Mutating a minibinder against a phage NinX family protein

Our target is a phage protein of the NinX family, from Pseudomonadota.

Target sequence: MKVSELEGTLLDYWVARAEGLTKKGRWWCRDGAEWCTVEHFNPSARWEVGGPILERSLISVLYGPVDSIEAPGYWTGFIRPSDDIGFDASTPLVAGMRARVASWFGEEVPDTAD

Starting minibinder: MARELPKLKVLEAKESESGLWRGETFVDEKGRYYAAVVFNPKVKLSDEEKLKAYQEILEYGKEFLEYVKKLLAS

The two are predicted to dock like this:
Amino acid sequence: MKVSELEGTLLDYWVARAEGLTKKGRWWCRDGAEWCTVEHFNPSARWEVGGPILERSLISVLYGPVDSIEAPGYWTGFIRPSDDIGFDASTPLVAGMRARVASWFGEEVPDTAD
Amino acid sequence: MARELPKLKVLEAKESESGLWRGETFVDEKGRYYAAVVFNPKVKLSDEEKLKAYQEILEYGKEFLEYVKKLLAS
Repeated sequence: MKVSELEGTLLDYWVARAEGLTKKGRWWCRDGAEWCTVEHFNPSARWEVGGPILERSLISVLYGPVDSIEAPGYWTGFIRPSDDIGFDASTPLVAGMRARVASWFGEEVPDTAD
Repeated sequence: MARELPKLKVLEAKESESGLWRGETFVDEKGRYYAAVVFNPKVKLSDEEKLKAYQEILEYGKEFLEYVKKLLAS
């Protein structure tokens, strides 16, 4: 599956994997210890979770293009030092999380989680 | 969609209230406008202060659109 197409729970899964978490039952675990529940790890939808990831990974989000006041732009996530390729989305968190996943796994991930 | 990033010229810049992030406004070679949010990992904030700084990103988006509106009207 292309990272540019990830969304929702599947995107959040691959973000957790990029962050070094291991899923055990209803928990994301870090270094063998329960870190947070799968239900509460939603970085693509919640700034409390996704913001720190953008911050630590130095992921920038770009809104545009805008060439008229009535034309909507879209968000693009990228890592500034390697900014040749960005990942588009309708929200900054989805765009940024796609960039986070791609920075670790490249442009594709397995079609199914676990 | 994964795509090649455009060549951008900086027009304006501002820092978030806390300094956690910097907003930059750009134009590309085709006269199209963009806004970027770039984080500064050296800024140390509490979780509550970070949440406030993240909410400012939404306000910056609104400010950006107002700025572009003035540019397009002139």

Every structure and every effect described here comes from computation, not from measurement.

1. When M1K, L20H and A36F are modeled together, the complex with the target is greatly destabilized. In the starting binder, M1 makes a backbone hydrogen bond with the target's D88, L20 rests against its E55, and A36 against its L62. The mutant has no reliably predicted arrangement, so we have no new contacts to inspect. A phenylalanine may be too big for an alanine's place, but we can't single out one mutation.

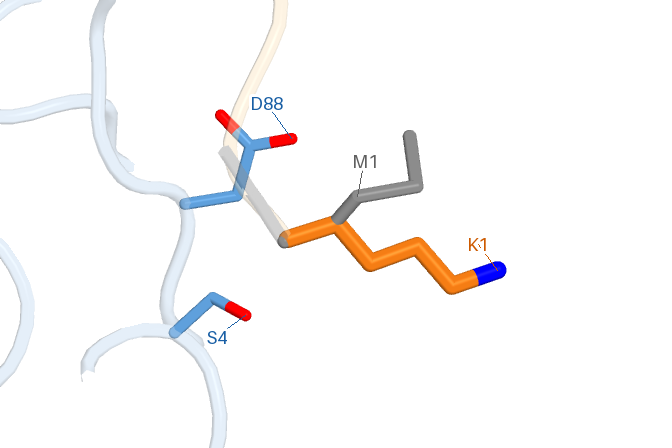
M1K beside the target's S4 and D88, with the old side chain in gray, the new one in orange and target residues in blue. In every panel, a dashed line is a polar contact in that particular model; the text follows the consensus of the predictions, so the two can differ.

2. Carrying E4R, the binder is predicted to bind better than the starting design. In its first strand, E4 only grazes the target's D84, and the arginine just brushes D84 and I85. So little contact explains little, but taking a negative charge away from an aspartate plausibly relieves repulsion. This mutant becomes the running best.

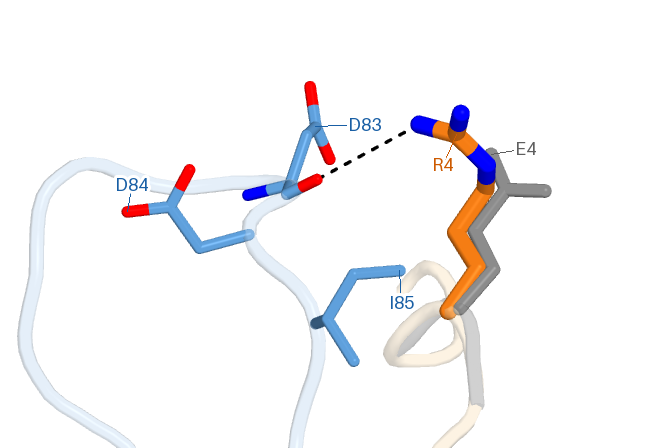
E4R with the target's D83, D84 and I85.

3. The predicted consequence of F64W is greatly weakened binding. From the binder's helix, both rings lie against the target's Y63 and V66, while elsewhere the binder's L5 loses touch with the target's G86. That hardly accounts for so large a drop. Perhaps the site is too snug for tryptophan's double ring. We keep the phenylalanine.

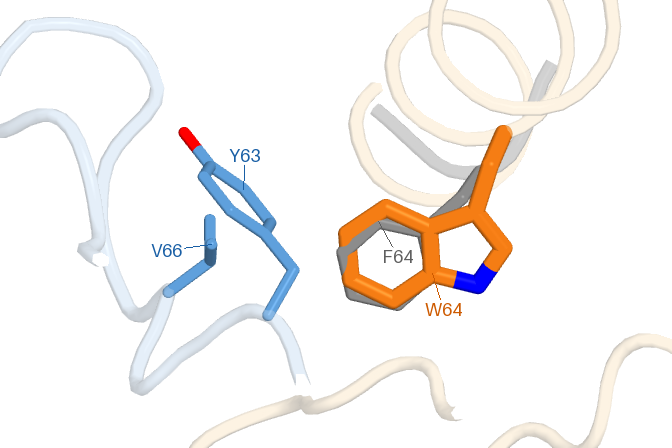
F64W with the target's Y63 and V66.

4. Here's the takeaway for F26H, A36S and Y54K: predicted binding deteriorates sharply. The binder's F26 and A36 both sit against the target's L62. Its helix residue Y54 covers the target's W47, G51, P52 and E55, and hydrogen-bonds to E55. The mutant can't be placed with any certainty. All three mutations make contacting side chains more polar, so lost hydrophobic packing is a reasonable guess, and we carry none forward.

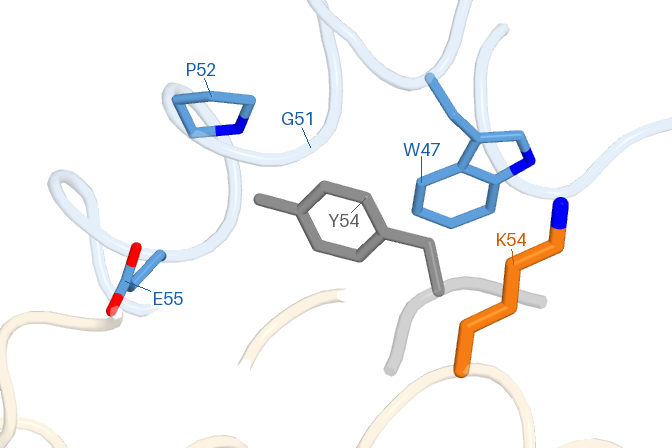
Y54K with the target's W47, G51, P52 and E55.

5. When A2I is introduced into the running best, predicted binding declines. The binder's A2 touches the target's F87, and isoleucine reaches I85 and E107 too. Some contacts appear elsewhere, but the binder's L5 leaves the target's G86, and its L8 and A36 leave the target's L62. A side chain this large may shift how the binder sits, so the alanine stays.

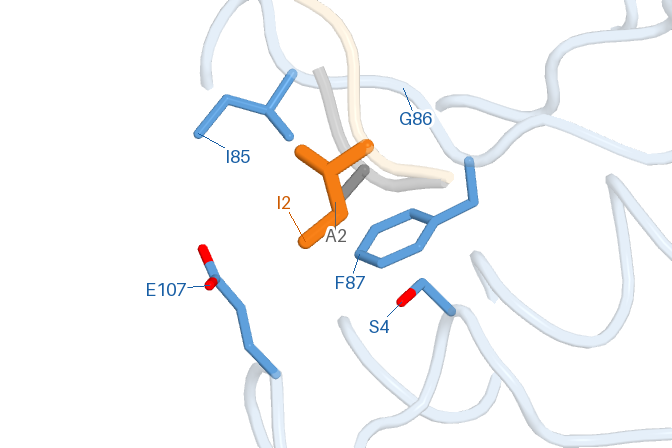
A2I with the target's S4, I85, G86, F87 and E107.

6. When Y33L is modeled, the complex is destabilized. Either residue, in the binder's fourth strand, makes the same backbone hydrogen bond with the target's V66. In the binder's helix, L65 gains the target's Y63, and L72 trades the target's D67 for I69. These shifts don't clearly explain the loss, though the tyrosine may help hold the binder's own shape. We retain it.

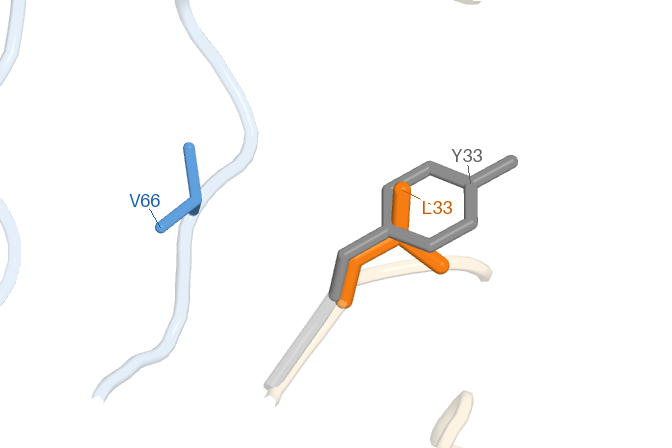
Y33L with the target's V66.

7. Carrying L72M, the binder is essentially unchanged in predicted binding. Near the end of its helix, L72 lies against the target's D67 and S68, and the flexible methionine adds V66. This target loop seems to accept either hydrophobic side chain, and the running best stands.

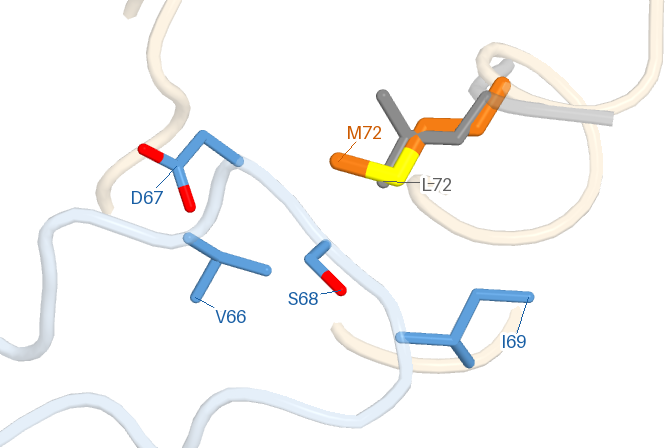
L72M with the target's V66, D67, S68 and I69.

8. The computed consequence of M1W, R3Y and L20Y is much weaker binding. Notice that the binder's W1 adds contact with the target's D88, and its Y20 gains a hydrogen bond to E55. Its Y3 keeps the backbone bond to the target's G86 and hydrogen-bonds to T76, but gives up the arginine's hydrogen bond to Y74 and salt bridge to D88. The binder's V37, K50 and Y54 also lose some packing. The missing salt bridge is one suspect among several, and we drop all three mutations.

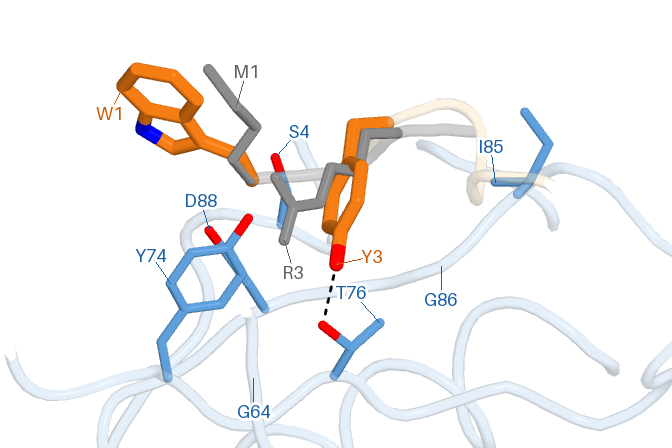
R3Y and M1W with the target's S4, G64, Y74, T76, I85, G86 and D88.

9. The takeaway for Y34W, V38I and G61A is that predicted binding improves. In the binder's fourth strand, W34 covers the target's L62, G64 and P65 as tyrosine did, and I38, like valine, only skims S60. In its helix, A61 meets the target's W75, where glycine had no consistent contact. The binder's I57 now reaches W75 too, its L58 reaches P92, and its Y54 hydrogen-bonds to the backbone of G51, although its A36 leaves L62. Alanine suits a helix better than glycine does and may firm up this face, but we can't credit it alone. All three enter the running best.

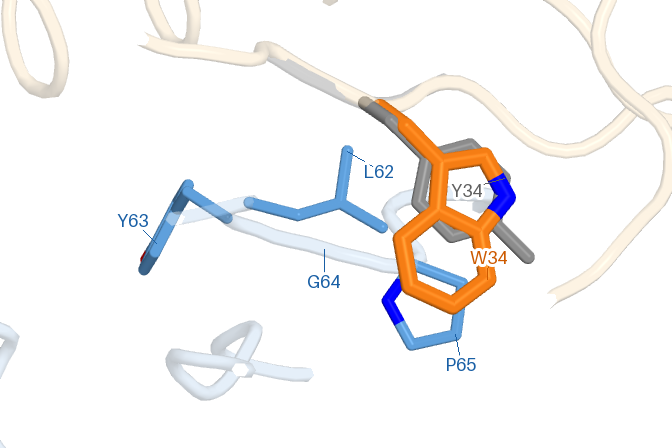
Y34W with the target's L62, Y63, G64 and P65.

10. When A35L is introduced, predicted binding holds steady. The binder's backbone hydrogen bond to the target's Y63 survives, as we might expect of a bond that needs no side chain. The binder's F64 loses the target's V66 and its L65 loses Y63, at no evident net cost. We stay with alanine.

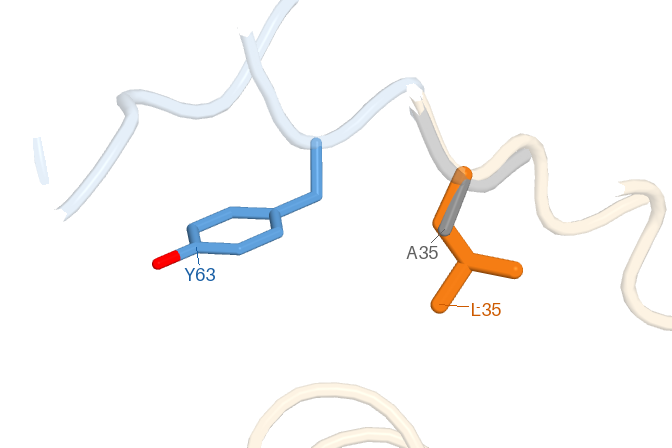
A35L with the target's Y63.

11. When W34Y is modeled, the complex is about as stable as before. This restores the binder's original tyrosine, which covers the same target residues, L62, G64 and P65. Either flat ring seems to suit that surface, so the gain in mutant 9 probably owes more to V38I, G61A or both. The running best keeps W34.

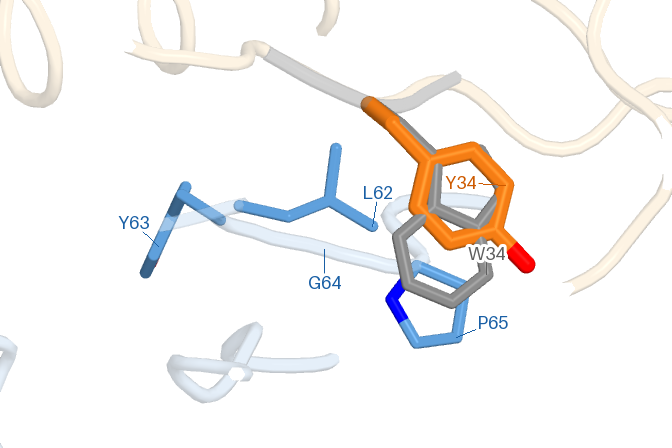
W34Y with the target's L62, Y63, G64 and P65.

12. Carrying L8M, Y54S and F64Y, the binder is severely impaired in predicted binding. In the running best, L8 touches the target's L62, F64 touches Y63 and V66, and Y54 spans W47, G51 and P52 while hydrogen-bonding to G51 and E55. No trustworthy complex emerges for the mutant. Serine is too short to do that tyrosine's job, but binder position 64 has also proved sensitive, so the cause stays open. We keep none of them.

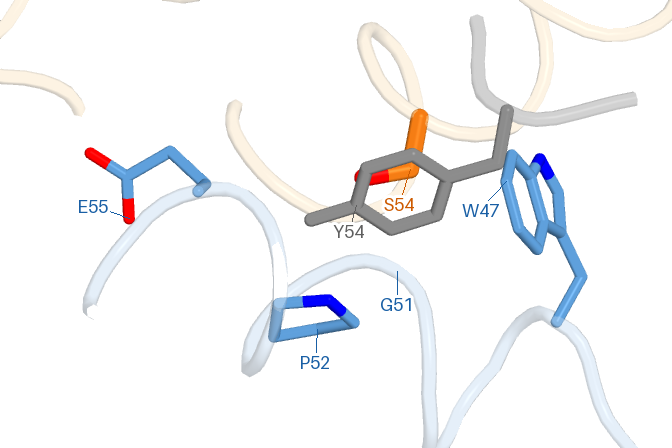
Y54S with the target's W47, G51, P52 and E55.

13. The predicted consequence of Q55F is preserved binding. The binder's helix residue Q55 has no lasting contact with the target, whereas phenylalanine reaches the target's W47. The binder's L51, Y54 and I57 already pack there, so another ring may have little to add. The glutamine remains.

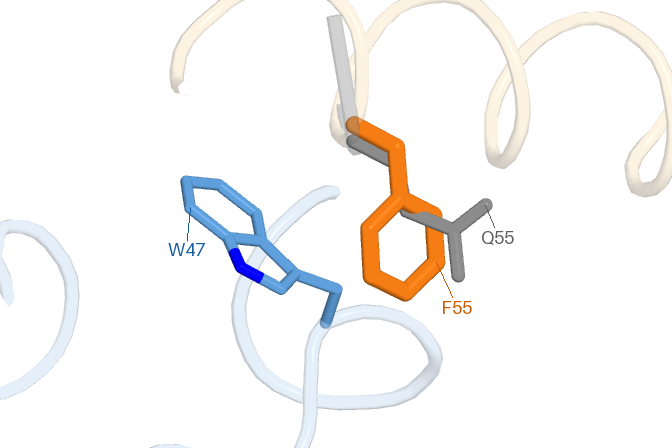
Q55F with the target's W47.

14. Here's the takeaway for M1E: binding is expected to deteriorate. The binder keeps its backbone hydrogen bond with the target's D88, but now sets a negative charge close to that aspartate. Repulsion is the likely reason, echoing what we inferred at binder position 4. We keep the methionine.

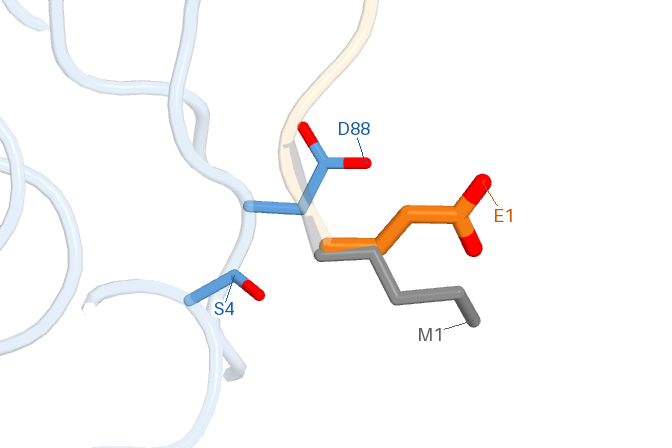
M1E with the target's S4 and D88.

15. When R3A, L51Y and L58F are introduced, predicted binding declines. The binder's A3 retains only the backbone bond to the target's G86, losing the hydrogen bonds to Y74 and T76 and the salt bridge to D88. In the binder's helix, Y51 keeps the target's E48 but loses W47, while F58 adds W47 to its contact with P92. The binder's F26 and Y54 gain some packing, though Y54 loses its bond to the target's G51. Losing the arginine's network is a plausible cause, but it isn't tested alone. The running best stands.

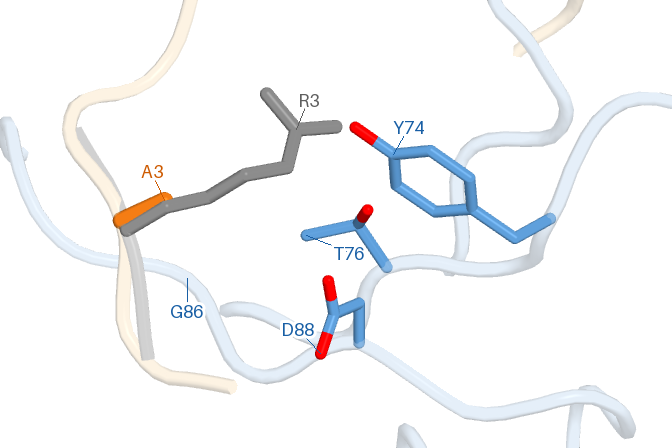
R3A with the target's Y74, T76, G86 and D88.

16. When A2V, K50Q and A61V are modeled together, the complex is largely unaffected. The binder's V2 touches the target's I85 as well as F87, and its V61 touches Y63 as well as W75. Its Q50 swaps a salt bridge with the target's E55 for a hydrogen bond. Meanwhile, the binder's L5, Y54 and I57 each lose a contact. The mutations may each be mild, or their effects may cancel, and we don't adopt them.

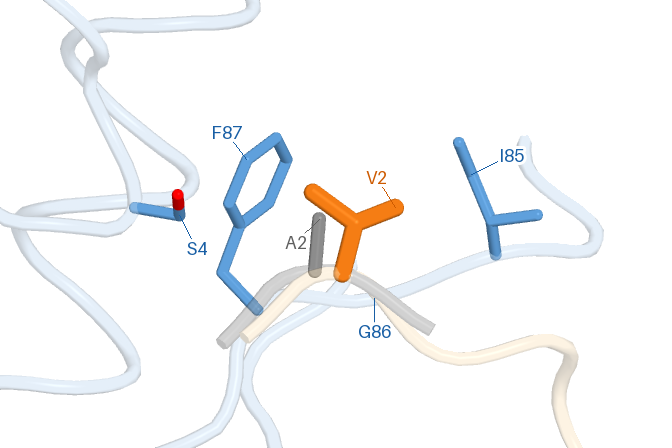
A2V with the target's S4, I85, G86 and F87.

17. Carrying R4W, the binder is about level with the running best in predicted binding. Tryptophan settles against the target's D84 and I85, which arginine only brushes, while the binder's L65 loses the target's Y63. Since a neutral ring serves as well as a positive charge, removing the original glutamate may be what matters most. We keep R4.

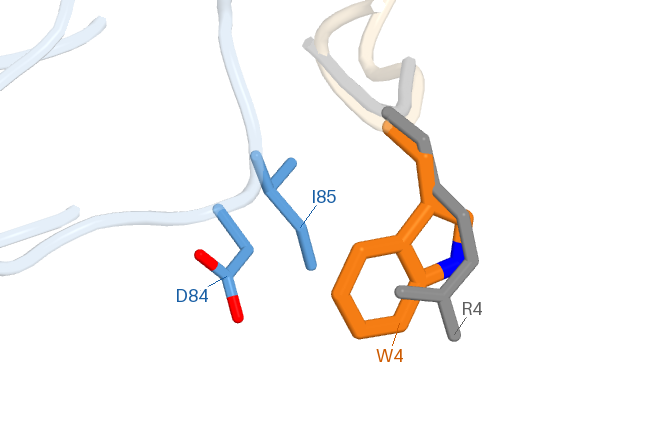
R4W with the target's D84 and I85.

The best design overall is mutant 9, which carries E4R, Y34W, V38I and G61A. It has a confidently modeled interface and is predicted to bind far better than the starting design.

Final sequence: MARRLPKLKVLEAKESESGLWRGETFVDEKGRYWAAVIFNPKVKLSDEEKLKAYQEILEYAKEFLEYVKKLLAS

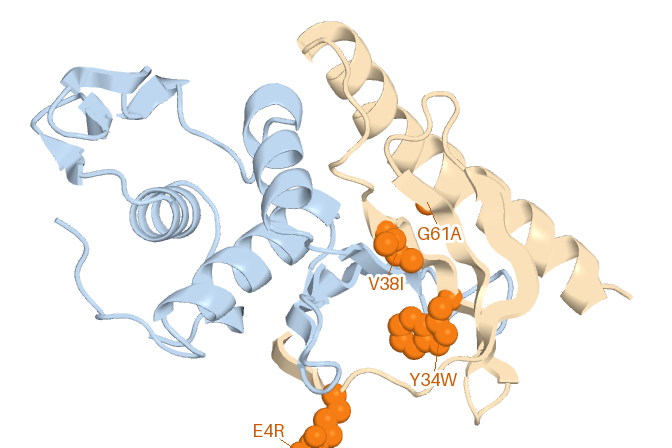
The whole final complex, with the target in pale blue, the binder in pale orange and the side chains that differ from the start as orange spheres.

So what does this target want? The predictions favor a binder that pairs backbones with it in two places. Binder residues 1, 3 and 5 bond to the target's D88, G86 and D84, and residues 33, 35 and 37 to its V66, Y63 and V61. Along the first stretch, they favor a small residue at binder position 2, arginine or tryptophan at 4, and probably arginine at 3, to reach the target's Y74, T76 and D88. Along the second, they favor tyrosine over leucine at 33, and either tyrosine or tryptophan at 34.

The binder's helix supplies much of the packing. The favored design has Y54 over the target's W47, G51 and P52 and bonded to its E55, I57 and a small hydrophobic residue at 61 against the target's W75, and F64 against its Y63 and V66. The evidence for binder positions 3, 54 and 61 comes only from combined mutations.

The predictions argue against glutamate at binder positions 1 and 4, beside the target's aspartates, and against isoleucine at 2 or tryptophan at 64. They also give no reason to add contacts for their own sake, since touching more of the target from positions 55 and 72 leaves predicted binding where it was.